Designing a minibinder against a HEPN domain-containing protein

The target was a HEPN domain-containing protein, and the sequence used here may represent a single domain of it.

Target sequence: MPNPNQYKKISDRYLNASDLLVDDVHEAAGFSLYHAFESMGAAWIRTNARVVPHRHESKINMFVSLTRETGHRTGIGLVGILLNSLRNKMLYPIPEIPSGFSIPHIKFSVSEIKNLSRRVKGILNIIRPLI

Its binding site lay mostly on helices, with loops contributing as well. The binder was a helical minibinder of 74 residues.

Starting design: DLQDEIIARVRTLSEPKANEKGLKRLDRLLKRAKRTGNMNALASFMMRVDASGSGAADEEEEAEEAAAEAEEEQ

The predicted pose of the binder on its target:
């Protein structure tokens, strides 16, 4: 099984990718934020001697469940809910009313993704030193 | 427990930023999240309030919320 530091490095790489993309391809930056959070979550799960779940949502939920001792579980849980709800919306065509589809680039603003980045970075800065 | 704490935090973070329509929507969304356990609409609300300082839904979001509420009442 991968060690926590390998997952930490993957998380840091995705966080950097998000920063590079946000002004040009903000929907991809948003998806990179999701992966940065998920990978740091996997590092935390491994630090707590648990098997990392295969399913994306289960991985995030287990990460959140294991953060009670940090004193930050409520804030981490909020960001987890945001990211689980947004993952597919950043990847796939989005149905519109009354008909047709939009795309993630149109549905999300740069400002929304930058605010999400700030929230994710806040959590990762709490978790990273504890691994 | 954790869900209730998250709901309370969303209320605390969003209430000062929302306009009058946003506050009415927030109250509805908080009650629905507590009743159903589904947090997705609250997540969308928070992103909008963070970005614009408004909590008002557009027509598409209102239609989705109304459809979800009608389905839940069945």
């Amino acid at each position: 099984m991968p060690n926590p530091n390998q997952y930490k490095k993957i998380s840091d790489r995705y966080l950097n990718a998000s920063d590079l993309l946000v002004d040009d391809v903000h929907e991809a930056a948003g998806f990179s934020l999701y992966h940065a959070f998920e990978s740091m979550g996997a590092a935390w799960i491994r630090t707590n001697a648990r098997v990392v779940p295969h399913r994306h949502e289960s991985k995030i939920n287990m990460f959140v469940s294991l953060t009670r001792e940090t004193g930050h579980r409520t804030g981490i849980g909020l960001v987890g809910i945001l990211l689980n709800s947004l993952r597919n919306k950043m990847l796939y065509p989005i149905p519109e009313i009354p008909s047709g589809f939009s795309i993630p680039h149109i549905k999300f603003s740069v400002s929304e993704i930058k605010n999400l980045s700030r929230r994710v970075k806040g959590i990762l800065n709490i978790i990273r030193p504890l691994i | 427990d954790l869900q209730d704490e998250i709901i309370a935090r969303v209320r605390t973070l969003s209430e000062p930023k929302a306009n009058e329509k946003g506050l009415k929507r927030l109250d509805r969304l908080l009650k629905r999240a507590k009743r159903t356990g589904n947090m997705n609409a609250l997540a969308s609300f928070m992103m909008r309030v963070d970005a614009s300082g408004s909590g008002a839904a557009d027509e598409e979001e209102e239609a989705e919320e109304a459809a979800a509420e009608a389905e839940e009442e069945q």

The site combined a hydrophobic patch, made of target L78, I81, L82 and L86, with polar and charged residues such as R73, T74, E112, N115 and R119. In the starting design, the binder's first and third helices rested against this surface, while its fourth helix came near target E96 and K107.

All structures and effects on binding described here were computed, and none was measured in an experiment. Each design made one swap in the binder and was compared with the best design so far.

1. M46L, in the binder's third helix, gave a poorer predicted binder than the starting design. The methionine had packed against target L78 in the hydrophobic patch. Leucine is also hydrophobic, though shorter and branched, but this design could not be placed on the target with confidence, so there were no reliable new contacts to explain the result. The starting design was kept.

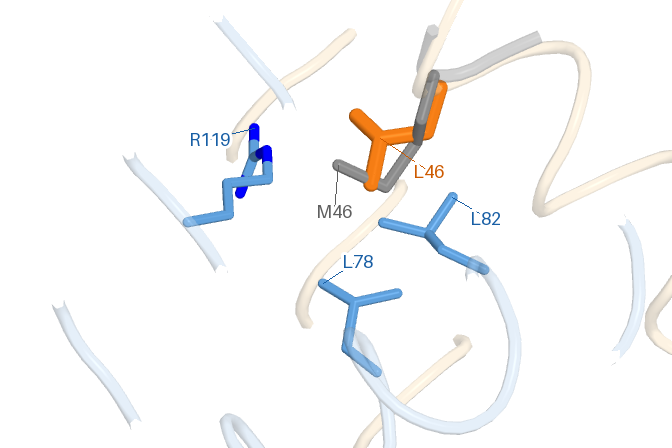
The M46L swap laid onto the earlier design's pose, with the old side chain in gray, the new one in orange and target L78, L82 and R119 in blue. Dashes in these pictures mark polar contacts in a single prediction; the description keeps to bonds found in a majority of the models.

2. With E60Q, in the fourth helix, predicted affinity increased greatly. The glutamate had formed a salt bridge with target K107 but also sat near the negative charge of target E96. Glutamine gave up the salt bridge, packed against target E96 and I97, and hydrogen-bonded to the I97 backbone. The neutral amide probably helped by removing repulsion and supplying a hydrogen-bond donor. Elsewhere, binder A63 reached target I97, binder M47 exchanged target F108 for L116, and binder R9 lost touch with target L78. The swap was carried forward.

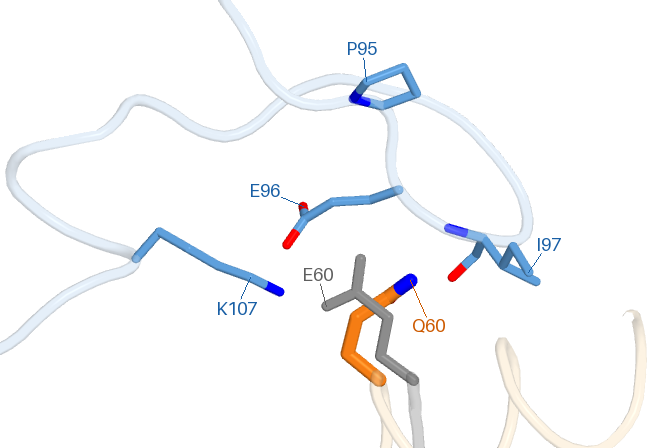
The E60Q swap beside target P95, E96, I97 and K107.

3. The design carrying K17L, in the first helix, was predicted to bind far worse. The lysine had been close to target R119, another positive charge, whereas leucine made no consistent contact with the target. Binder M47 also regained target F108. These changes did not explain the loss, since removing a like-charge pair would ordinarily be expected to help. Binder K17 stayed.

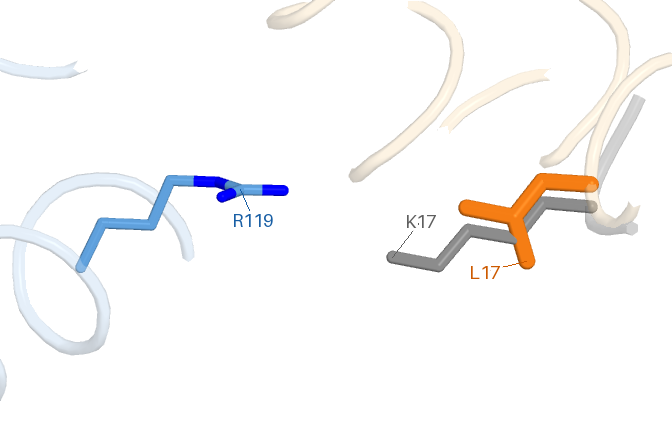
The K17L swap with target R119.

4. M47I, in the third helix, was predicted to be very harmful. Methionine had packed against target L86, E112 and L116, and isoleucine touched the same residues, so the partners alone gave no explanation. One possibility is shape: isoleucine branches next to the backbone and may fit this surface less well than a long, flexible methionine. The swap was dropped.

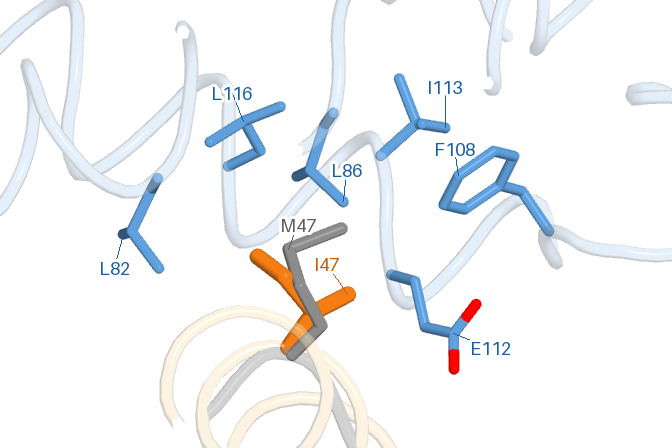
The M47I swap among target L82, L86, F108, E112, I113 and L116.

5. After E5M, in the first helix, predicted affinity decreased sharply. The glutamate had hydrogen-bonded to target T74, and the methionine design had no dependable binding position. A carboxylate readily accepts a hydrogen bond from threonine, while methionine's sulfur does so poorly, so losing that bond was a plausible cause. The glutamate was retained.

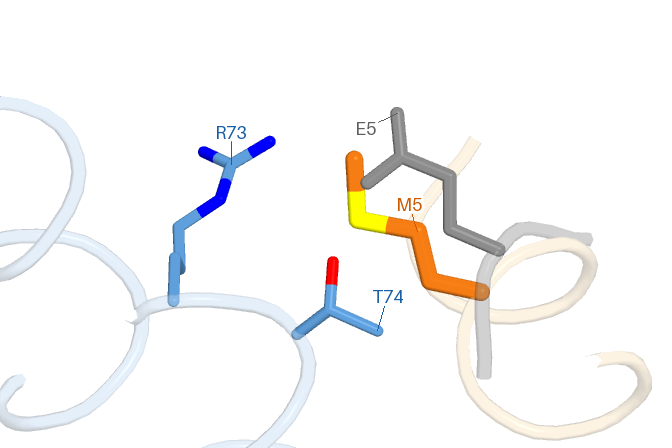
The E5M swap laid onto the earlier design's pose, with target R73 and T74.

6. A51E, in the third helix, produced a much poorer predicted binder. The small alanine had sat against target S111 and E112. With glutamate, the arrangement of the complex became uncertain. A longer side chain may have been hard to accommodate there, and its negative charge could also have repelled target E112. The swap was not kept.

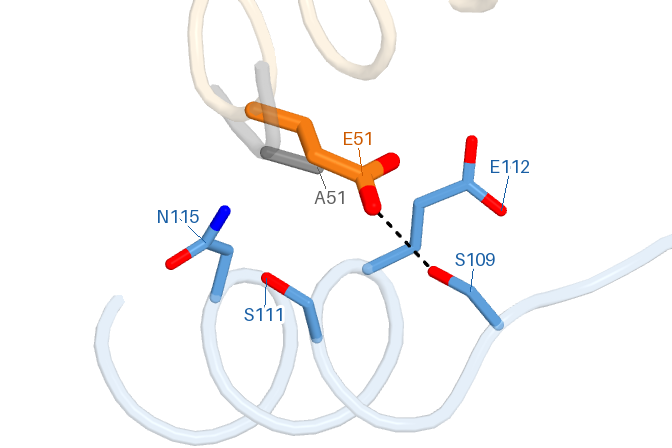
The A51E swap near target S109, S111, E112 and N115.

7. L2M, at the start of the first helix, was predicted to be strongly harmful. Leucine had rested on target R73, and methionine kept that contact while also reaching target V64. Elsewhere, binder N40 picked up target S85 and binder M47 picked up target F108. The added contacts did not account for the outcome, a reminder that touching more residues need not mean fitting better. The best design so far still carried only E60Q.

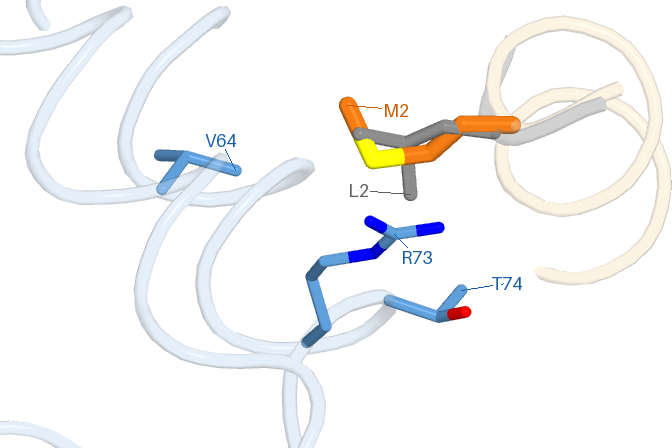
The L2M swap with target V64, R73 and T74.

8. M46L, now made alongside E60Q, was predicted to be helpful. Where methionine had packed against target L78 alone, leucine packed against both L78 and L82, suggesting that its branched end suited this leucine-rich patch. Binder K17 also came near the like charge of target R118. The same swap had lowered predicted affinity in the starting design, so its effect appeared to depend on the rest of the binder. It was carried forward with E60Q.

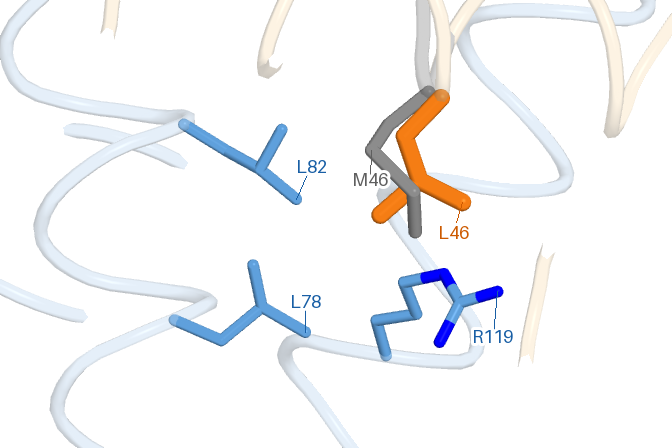
The M46L swap facing target L78, L82 and R119.

9. When L2M was repeated on the new best design so far, predicted affinity again decreased greatly. Methionine once more added target V64 to the R73 contact, and binder M47 gained target F108. This time binder I6 lost target L78, binder L46 lost target L82, and binder K17 moved away from target R118. Looser packing on the hydrophobic patch may have contributed, but those losses had not appeared with the earlier L2M, so they could not explain both results. Leucine remained.

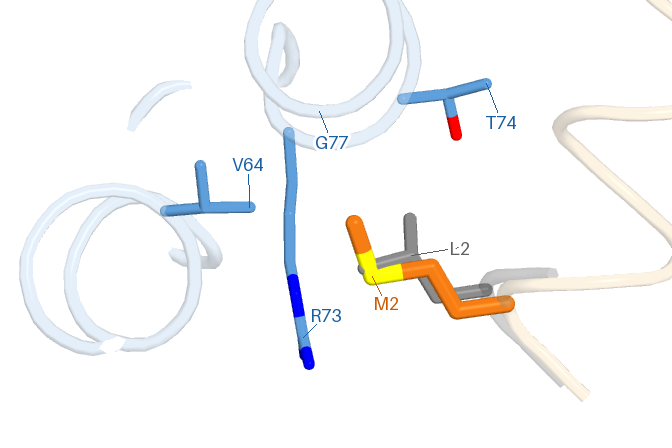
The L2M swap alongside target V64, R73, T74 and G77.

10. With E5P, the binder was predicted to bind much worse. The glutamate had both packed against target T74 and hydrogen-bonded to it, and no trustworthy complex emerged with proline. Like the methionine tried here before, proline could not replace the carboxylate, which pointed to the lost hydrogen bond as a shared cause. Its ring may also have disturbed the first helix. The swap was discarded.

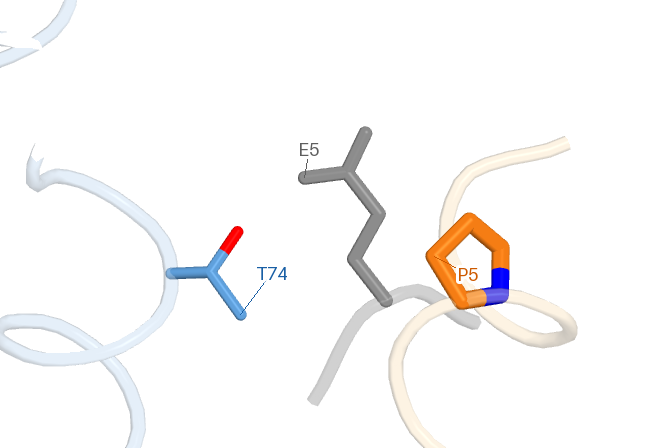
The E5P swap laid onto the earlier design's pose, with target T74.

11. L2E gave a far poorer predicted binder. Leucine had packed against target R73, and although glutamate might seem a natural partner for an arginine, the design had no reliable placement in which to look for a salt bridge. Together with the methionine results, this suggested that leucine's particular nonpolar shape mattered more here than length or opposite charge. Binder L2 was again kept.

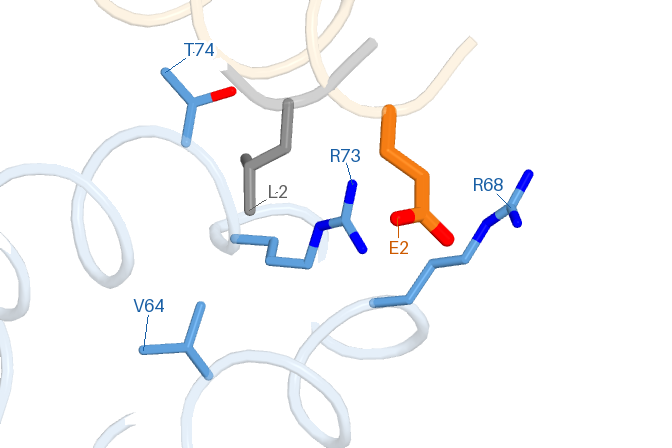
The L2E swap with target V64, R68, R73 and T74.

12. L13F, in the first helix, was predicted to be highly harmful. The leucine had only grazed target L78 and R119, which might have suggested room for something larger. With phenylalanine, however, the binding position was left in doubt. The rigid ring may have crowded the interface or the binder's own helices, though the contacts could not show this. The swap was rejected.

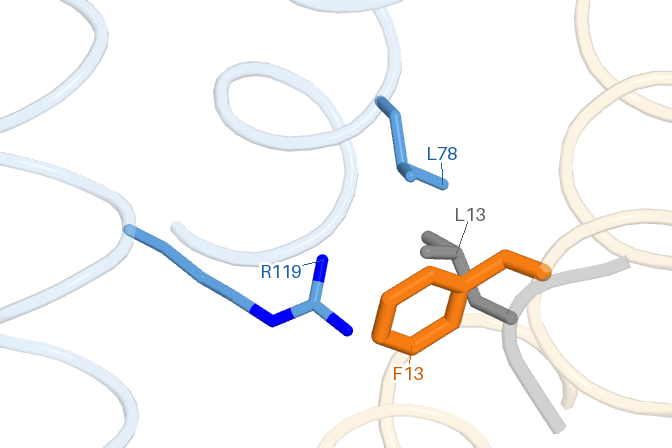
The L13F swap next to target L78 and R119.

13. With Q60M, in the fourth helix, predicted affinity decreased. Glutamine had packed against target E96 and I97 and hydrogen-bonded to the I97 backbone. Methionine touched target E96 and K107 and lost both interactions with I97, while binder K17 was no longer close to target R118. Neither methionine nor the original glutamate offers an amide donor, which probably explained why glutamine fared better than both. Binder Q60 stayed.

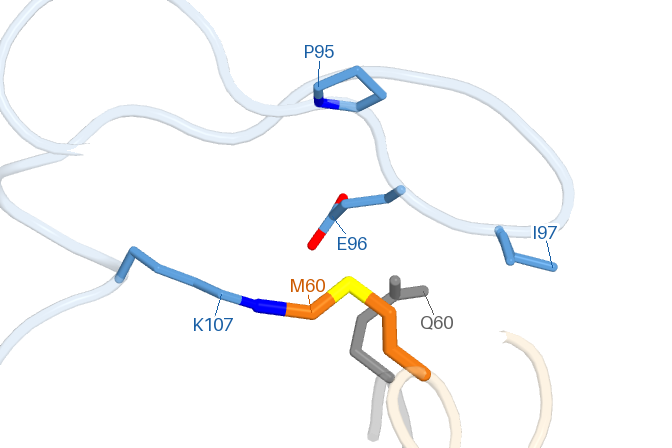
The Q60M swap beside target P95, E96, I97 and K107.

14. The A43E design, altered in the third helix, was predicted to bind far worse. Alanine had lain against target L82 within the hydrophobic patch, and the glutamate version could not be docked convincingly. A larger, charged group probably had too little room there and would have had to shed water against a nonpolar surface. The alanine was retained.

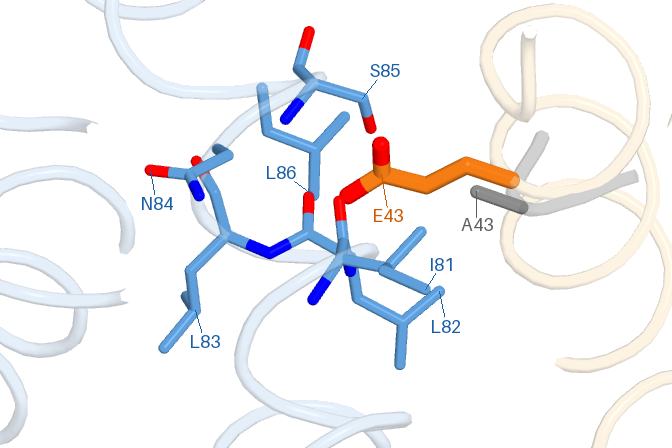
The A43E swap laid onto the earlier design's pose, with target residues I81 through L86.

15. I6R, in the first helix, brought a large decrease in predicted affinity. Isoleucine had packed against target G77, L78 and I81, while the arginine design settled into no clear binding arrangement. Glycine has no side chain, so it can leave a shallow hollow among bulkier neighbors on a helix. Isoleucine probably suited that nonpolar surface much better than a long, charged arginine did. The swap was set aside.

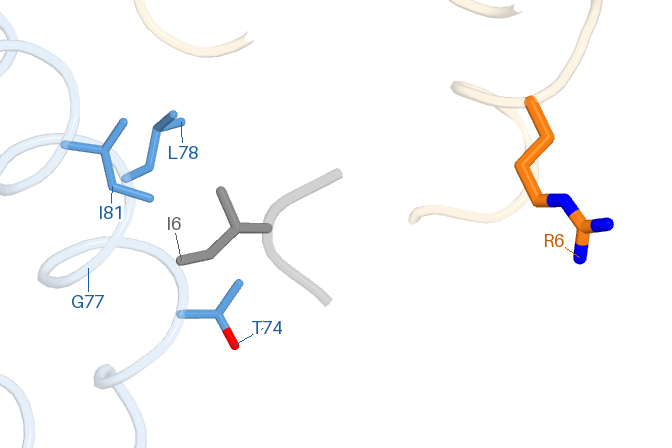
The I6R swap laid onto the earlier design's pose, with target T74, G77, L78 and I81.

16. A41R, in the third helix, was predicted to be harmless, leaving binding about the same. Neither alanine nor arginine made a lasting contact with the target, which was presumably why so large a change in size and charge was tolerated. With no clear gain, the swap was not carried forward.

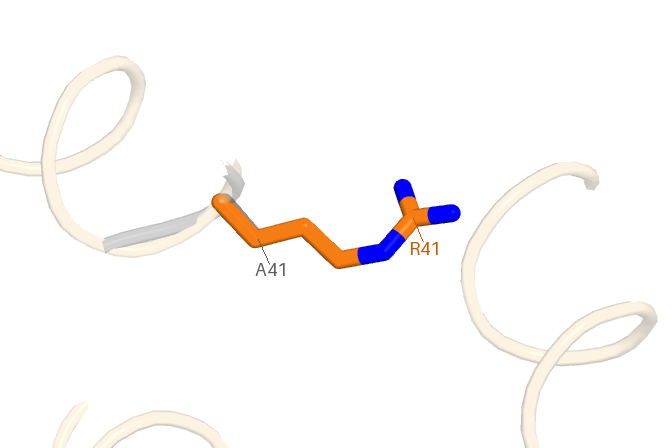
The A41R swap, with no target residue close enough to be drawn.

17. E64V, in the fourth helix, yielded a better predicted binder. Both the glutamate and the valine packed against target I97, so the partner stayed the same while the chemistry changed. Valine probably offered this hydrophobic loop residue a more suitable surface than a charged side chain had. The swap joined E60Q and M46L in the best design so far.

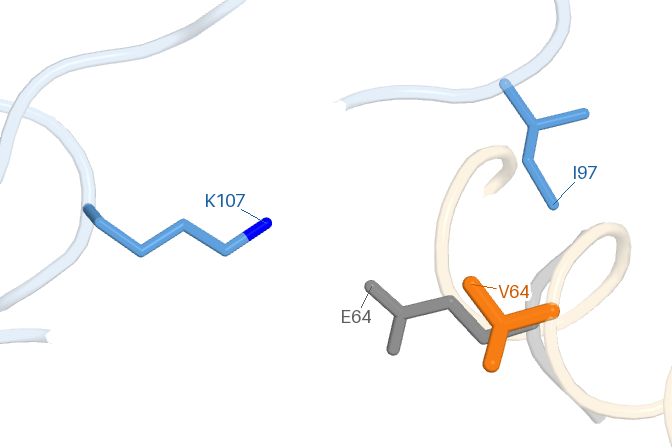
The E64V swap with target I97 and K107.

18. A51N was predicted to be very harmful. Alanine had packed against target S111 and E112, whereas asparagine hydrogen-bonded to S111 and still packed against E112. The new bond evidently did not make up for the cost of the swap. Since glutamate had also fared badly at this third-helix position, the simplest inference was that the close approach to the target favored a small side chain. The alanine was kept.

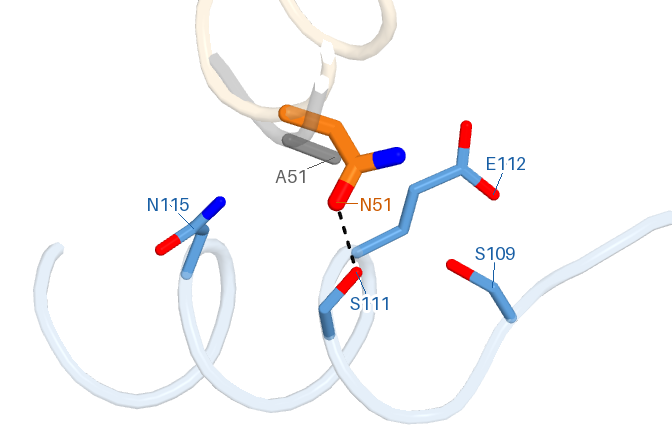
The A51N swap near target S109, S111, E112 and N115.

The best design overall was design 17, which combined M46L, E60Q and E64V. It was predicted to bind far better than the starting design, and its interface was modelled with confidence.

Final design: DLQDEIIARVRTLSEPKANEKGLKRLDRLLKRAKRTGNMNALASFLMRVDASGSGAADEQEEAVEAAAEAEEEQ

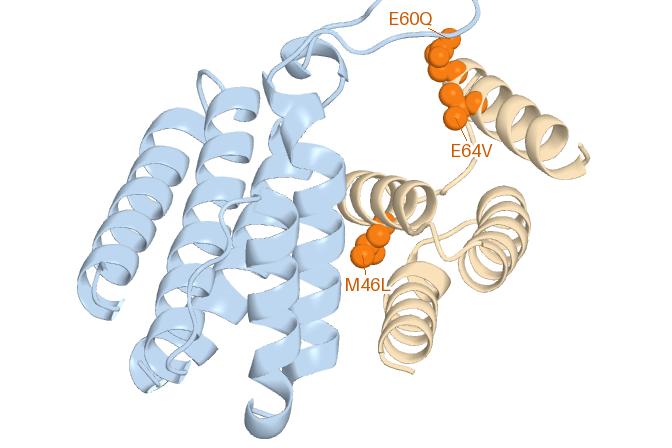
The whole final complex, with the target in pale blue, the binder in pale orange and the side chains changed by M46L, E60Q and E64V as orange spheres.

For this target, the predictions favored nonpolar side chains over the hydrophobic patch. Binder I6 covered target G77, L78 and I81, binder L46 spanned target L78 and L82, and binder M47 reached target L86, F108, E112 and L116. Shape appeared to matter as well: the preferred binder residues were methionine at 47, leucine at 2 against target R73, and leucine at 46 once Q60 was present. Small alanines were favored at binder positions 43 and 51, where the third helix came close to the target.

Among the polar contacts, the predictions favored binder E5 for its hydrogen bond to target T74, and the neutral amide of binder Q60 for its bond to the backbone of target I97. That same target residue was better served by valine than by glutamate at binder position 64. The final model also had salt bridges from binder R48 to target E112 and from binder D50 to target R119, though no swap tested either.

The predictions argued against putting charge on the hydrophobic patch, enlarging binder positions 13, 43 or 51, and giving up the hydrogen bonds at binder positions 5 and 60. They also favored keeping binder K17 over leucine despite the target arginines nearby. An extra contact, a new hydrogen bond or the removal of a like-charge pair was not by itself enough to raise predicted affinity.